# Side-chain swaps in a minibinder against a DUF1795 domain protein

The target was a DUF1795 domain-containing protein from Acidobacteriota: MLRSFLVASIVLSSLSLGLPAQDNGRVFKDPHGAYMLVLRDRWEPVTYKDGAGHTVVDIIYENRERGLLRIRKRHVDREMTPEEFARRMQETSFQFRPGFTRGSLEPFNRGPYPGALLTFDFTYGGRPKTARYYYLKVDPHTFYVLQFEGNPQVLRTMRNRTDLMAQSFRVLG

The starting design was a 64-residue minibinder: MSEKTRGALRSYDLFLEQAERAKAEAERKIAAGEEPNLDVLDSYTEGAVEMANILDALIKEEQA

Every structure described here, and every gain or loss in binding, was a computational estimate rather than a measurement.

The target's site comprised a strand (R72 to H75), the loop after it (V76, D77), a helical patch (M89, T92, S93, Q95, F96) and a further loop (R97 to F100).

On the binder's first helix, K4 and A8 lay against target F96, and F15 against T92. K4 and S11 hydrogen-bonded to the target backbone at R97 and T92, respectively.

On the binder's second helix, D39, E46 and E50 formed salt bridges with target K73, R74 and R97, respectively. Binder V40 and S43 met target H75, Y44 met D77, and M51, I54 and A57 covered the surface from S93 to P98. This design was the first baseline, the best design so far on which each mutant was built.

## S to A at position 11, F to K at position 15

The predicted verdict on this mutant was impaired binding. Alanine lacked the hydroxyl that had bonded to target T92, and lysine replaced a neighbouring aromatic ring with a charged chain. No reliable complex emerged, and either swap could have been responsible.

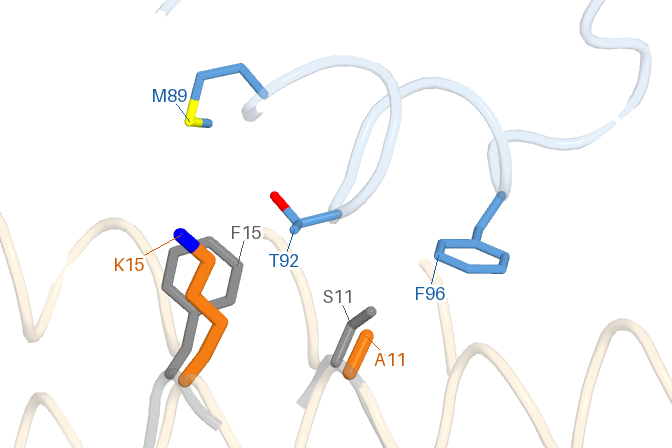
S to A at position 11 and F to K at position 15, overlaid on the baseline pose, with old side chains gray, new ones orange and target M89, T92 and F96 blue. These views use one predicted model apiece and draw its polar contacts as dashes; a bond that most other predictions lack is treated as absent in the text.

## S to A at position 11, E to D at position 27, A to L at position 48

Given these swaps, the mutant was expected to fall far short of the baseline. Its placement was uncertain. Only S11 had held a steady contact, with target T92, although the bulkier leucine might also have disturbed the binder's own packing.

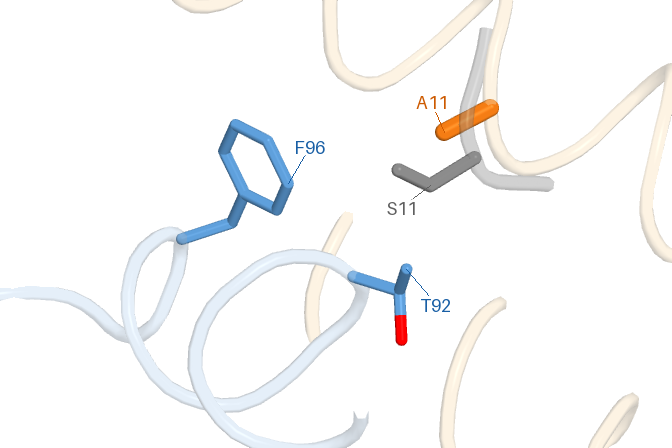
S to A at position 11, overlaid on the baseline pose beside target T92 and F96.

## A to E at position 8, S to T at position 43, E to I at position 61

With these swaps in place, predicted binding was much weaker, with no dependable pose. Glutamate may have crowded target F96, or threonine may have upset the backbone bond to target H75. Binder E61 had only grazed target P98.

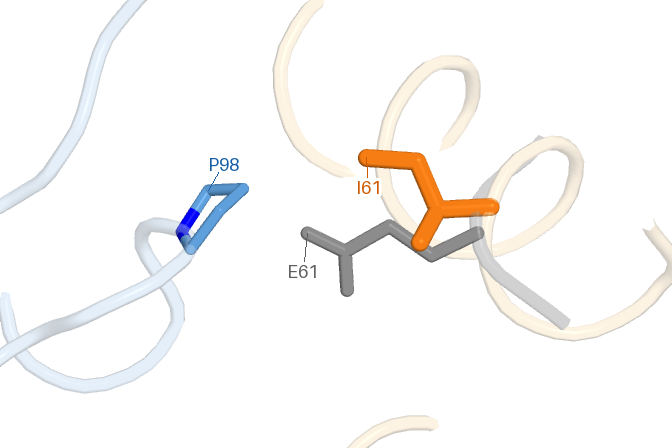
E to I at position 61, overlaid on the baseline pose beside target P98.

## M to Q at position 51

Carrying this swap, the mutant was predicted to be a weaker binder than the baseline. Methionine had rested on target S93 and F96, whereas the mutant could not be placed with confidence. Glutamine is similar in length but polar, suggesting that this position needed a nonpolar surface.

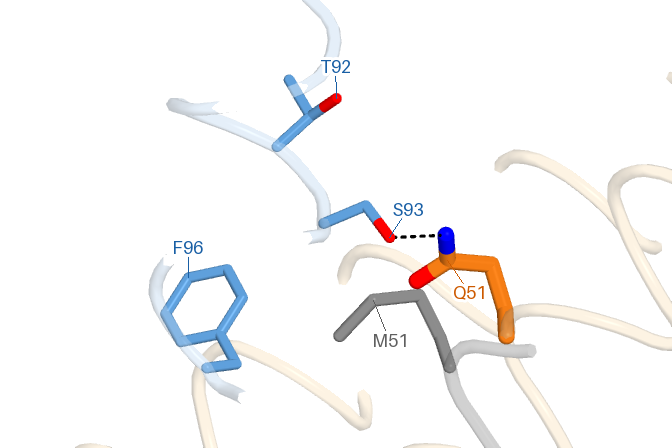
M to Q at position 51, with target T92, S93 and F96.

## M to Q at position 51, N to E at position 53

Against the target, this mutant was predicted to perform far worse than the baseline, and its pose was unresolved. The loss exceeded that from glutamine alone, implicating the added glutamate. Contacts did not explain why, since binder N53 had made no steady one.

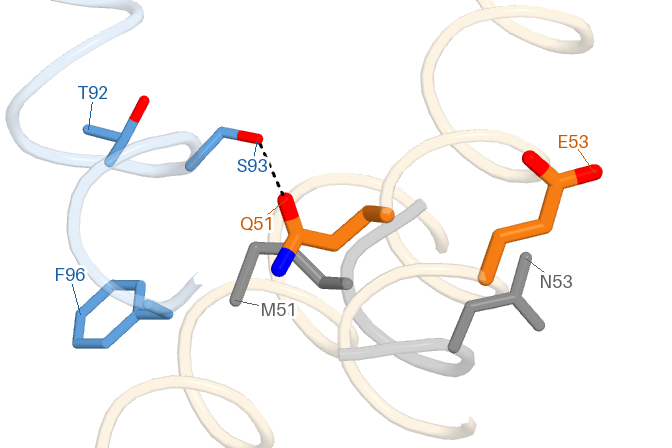
M to Q at position 51 and N to E at position 53, with target T92, S93 and F96.

## F to L at position 15

The computed outcome of this swap was negative for binding. Phenylalanine had covered target T92, and leucine yielded no convincing complex. Hydrophobicity alone apparently did not suffice, and the ring's size or flat face probably mattered.

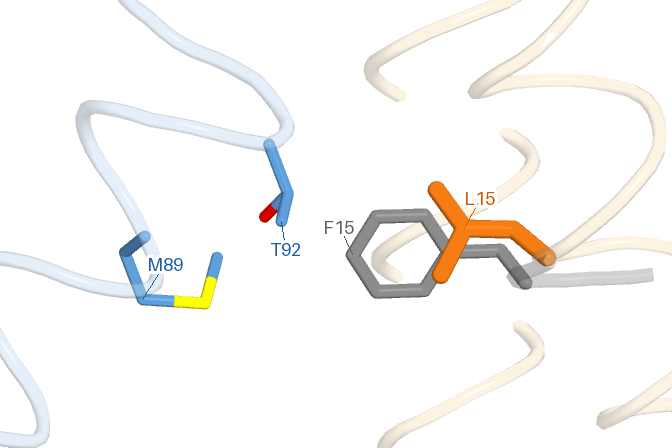
F to L at position 15, with target M89 and T92.

## A to W at position 8, V to Y at position 40, E to I at position 61

The predicted verdict here was severely impaired binding. Large rings replaced small side chains that had fitted against target F96 and H75. Crowding was a plausible cause, but with no trustworthy pose and three swaps together, it remained an inference.

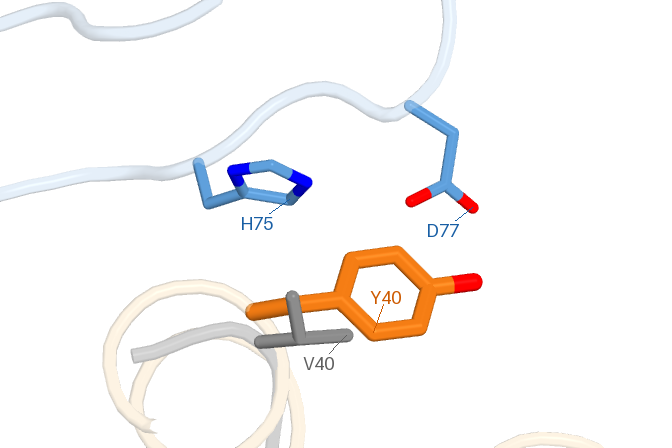
V to Y at position 40, overlaid on the baseline pose beside target H75 and D77.

## S to V at position 11, E to L at position 50

Given this pair, binding was expected to fall well below the baseline's. The mutant's position was undetermined. Neither nonpolar side chain could reproduce the old interactions: serine's bond to target T92, or glutamate's bond to S93 and salt bridge with R97.

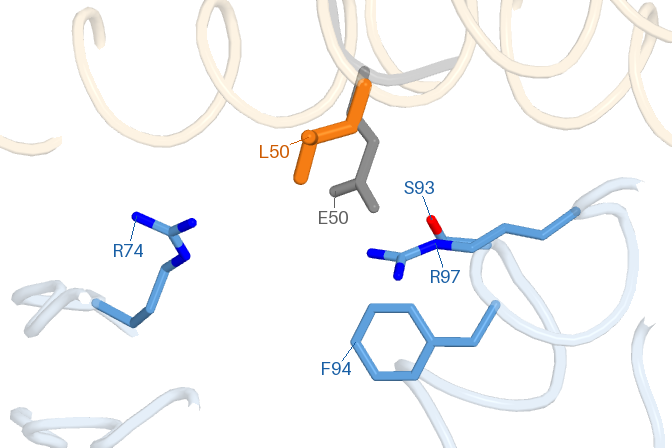
E to L at position 50, overlaid on the baseline pose beside target R74, S93, F94 and R97.

## K to R at position 4, S to A at position 43, M to E at position 51

With all three in place, modelled binding was far weaker, and no clear pose emerged. Arginine kept lysine's charge, but alanine gave up the hydroxyl bonded to target H75, and glutamate put a charge where methionine had met target F96. Their separate costs were unknown.

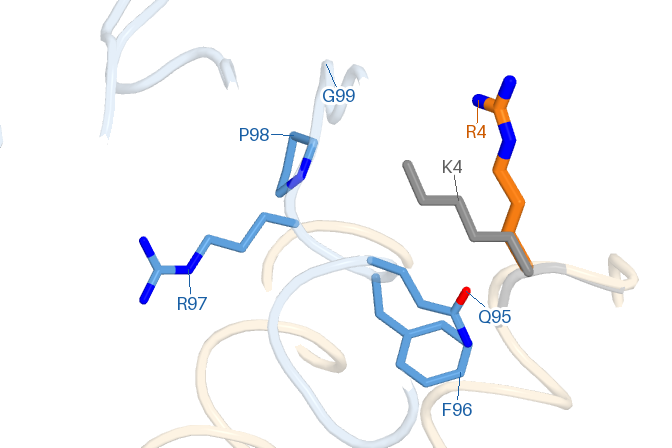
K to R at position 4, overlaid on the baseline pose beside target Q95 to G99.

## E to R at position 20

Carrying this swap, the mutant was predicted to be a stronger binder, and it became the baseline. Neither side chain touched the target steadily, and binder E50 lost its hydrogen bond to target S93, so the contacts did not account for the gain.

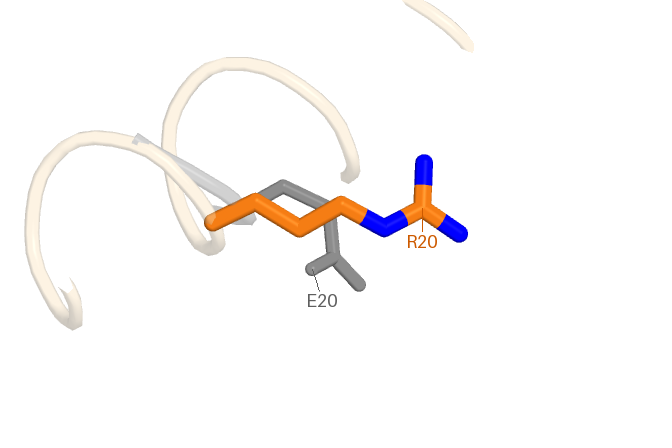
E to R at position 20, with no target residue near enough to draw.

## E to R at position 25, G to N at position 47

Against the target, this mutant was predicted to perform far better, and both swaps were carried forward. Neither original residue had made a steady contact. Binder N47 now hydrogen-bonded to target R74, and R25 brushed target D77. Binder Y44 also gained packing against target H75 and a bond to the D77 backbone.

Asparagine plausibly supplied reach that glycine lacked, while a positive charge may have suited the neighbourhood of acidic D77. Neither swap was tested alone.

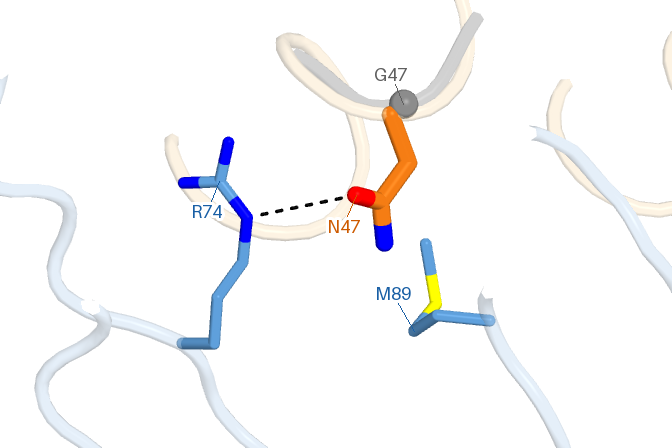
G to N at position 47, with target R74 and M89.

## Y to N at position 44, M to Y at position 51

The computed outcome was strongly negative for binding, with no reliable pose. Asparagine was probably too short to replace tyrosine across target H75 and D77. At position 51, a rigid ring may have fitted less well than flexible, nonpolar methionine.

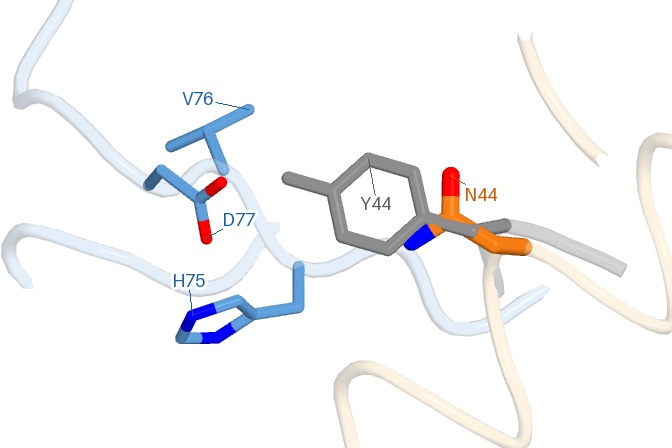
Y to N at position 44, with target H75, V76 and D77.

## K to M at position 4, E to P at position 61

The predicted verdict on this pair was greatly impaired binding. Methionine still lay against target F96 but lost lysine's bond to the R97 backbone. The light touch of position 61 on target P98 disappeared, as did the packing of binder M51 against F96. The missing bond, a helix distorted by proline, or both could have been responsible.

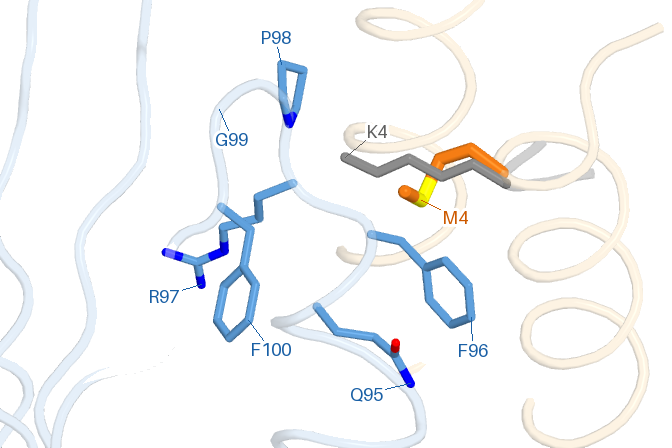
K to M at position 4, with target Q95 to F100.

## A to P at position 57

Given this swap, the mutant was expected to trail the baseline by a wide margin. Alanine had nestled against target P98, which proline only skimmed, and distant binder Y44 lost its bond to the target D77 backbone. Proline cannot donate a helical hydrogen bond and may have bent the second helix.

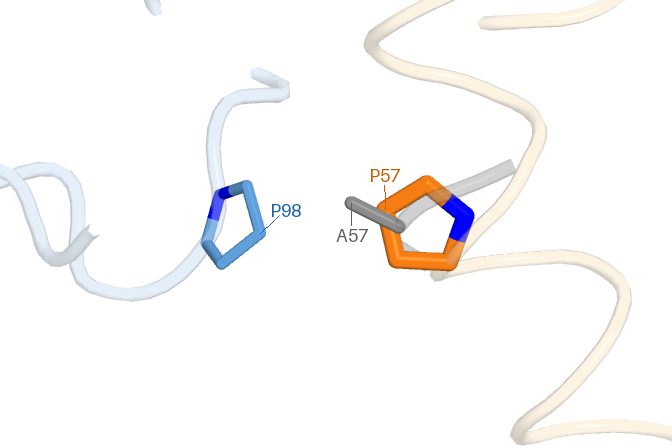
A to P at position 57, with target P98.

## E to D at position 27, N to L at position 37, A to S at position 64

With these swaps in place, predicted binding was stronger, and all three joined the baseline. None of these positions, one helical and two in loops, contacted the target steadily before or after. Elsewhere, binder F15 gained packing against target M89, and binder L58 against F96. This suggested an indirect adjustment of fit, attributable to no single swap.

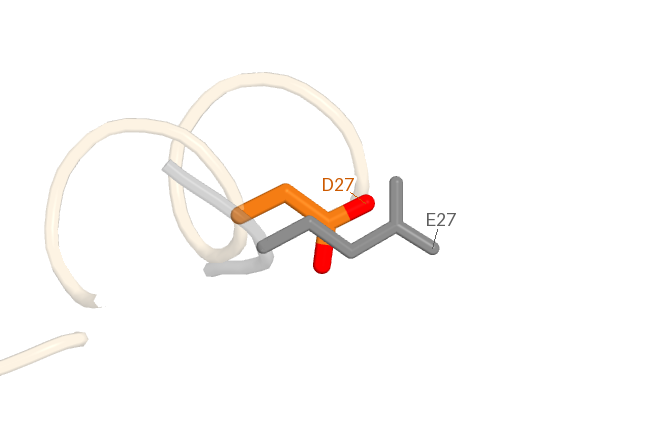
E to D at position 27, with no target residue near enough to draw.

## F to N at position 15, D to R at position 39

Carrying these swaps, the mutant was predicted to be a far weaker binder, and it could not be placed reliably. It lacked the ring that had covered target M89, T92 and S93. Arginine probably also turned the attraction to target K73 into repulsion.

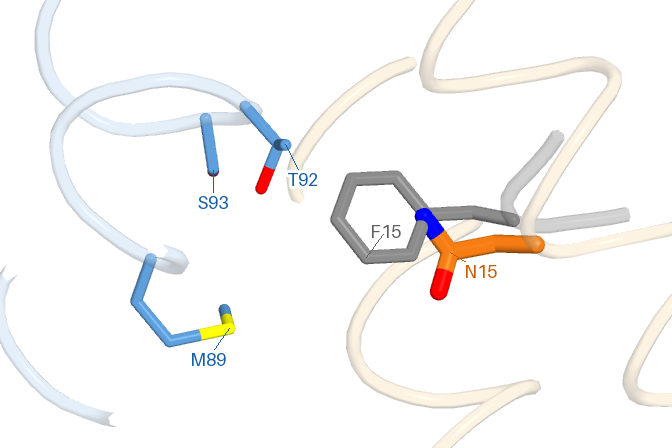
F to N at position 15, overlaid on the baseline pose beside target M89, T92 and S93.

## V to A at position 40, Y to M at position 44, M to E at position 51

Against the target, this mutant was predicted to perform much worse, without a credible pose. Alanine offered less surface to target H75, methionine lacked tyrosine's means of bonding to D77, and glutamate brought charge to the position facing F96. Any of these could have contributed.

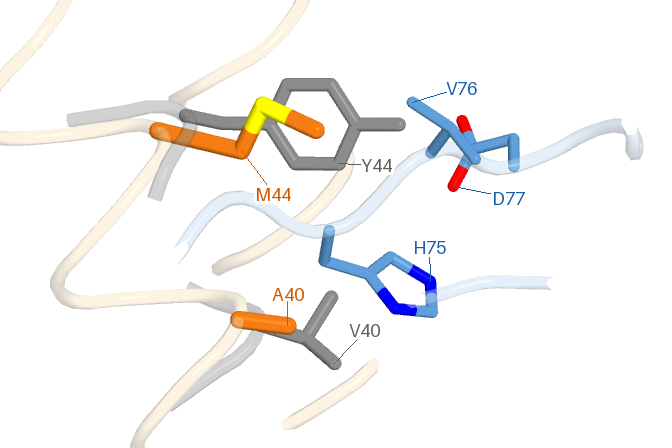
Y to M at position 44 and V to A at position 40, with target H75, V76 and D77.

## The final design and the target's preferences

The best design overall was: MSEKTRGALRSYDLFLEQARRAKARADRKIAAGEEPLLDVLDSYTENAVEMANILDALIKEEQS

It kept E to R at positions 20 and 25, E to D at position 27, N to L at position 37, G to N at position 47 and A to S at position 64. It was predicted to bind far better than the start. In its confidently modelled interface, binder R25 formed a salt bridge with target D77.

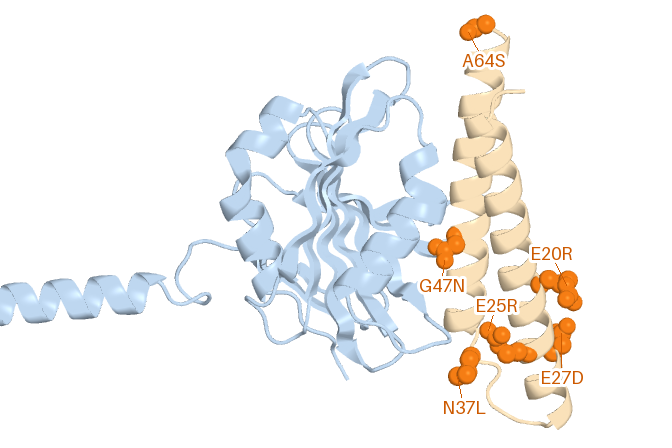
The final complex, with the target pale blue, the binder pale orange and side chains that differ from the start as orange spheres.

Around the target's helical patch and P98, the predictions favored closely fitted nonpolar side chains on the binder: aromatic F15, flexible M51, small A8 and A57, and aliphatic I54 and L58. Single swaps supported the choices at positions 15, 51 and 57 most directly. Binder K4 and S11 added hydrogen bonds to the target backbone.

Along the target's strand and adjoining loop, the favored binder offered acidic D39 and E46 to K73 and R74, the N47 amide to R74, and basic R25 to D77. Compact V40, the S43 hydroxyl and the Y44 phenol engaged target H75 and D77. These preferences rested on modelled contacts and combined swaps. Away from the interface, arginine was favored over glutamate at position 20 for reasons the contacts did not reveal.

The predictions disfavored losing the ring at position 15, polar replacements at position 51 and proline in the second helix. They also went against combinations that enlarged small contact residues, removed side chains bonded to the target backbone or reversed the charge facing K73.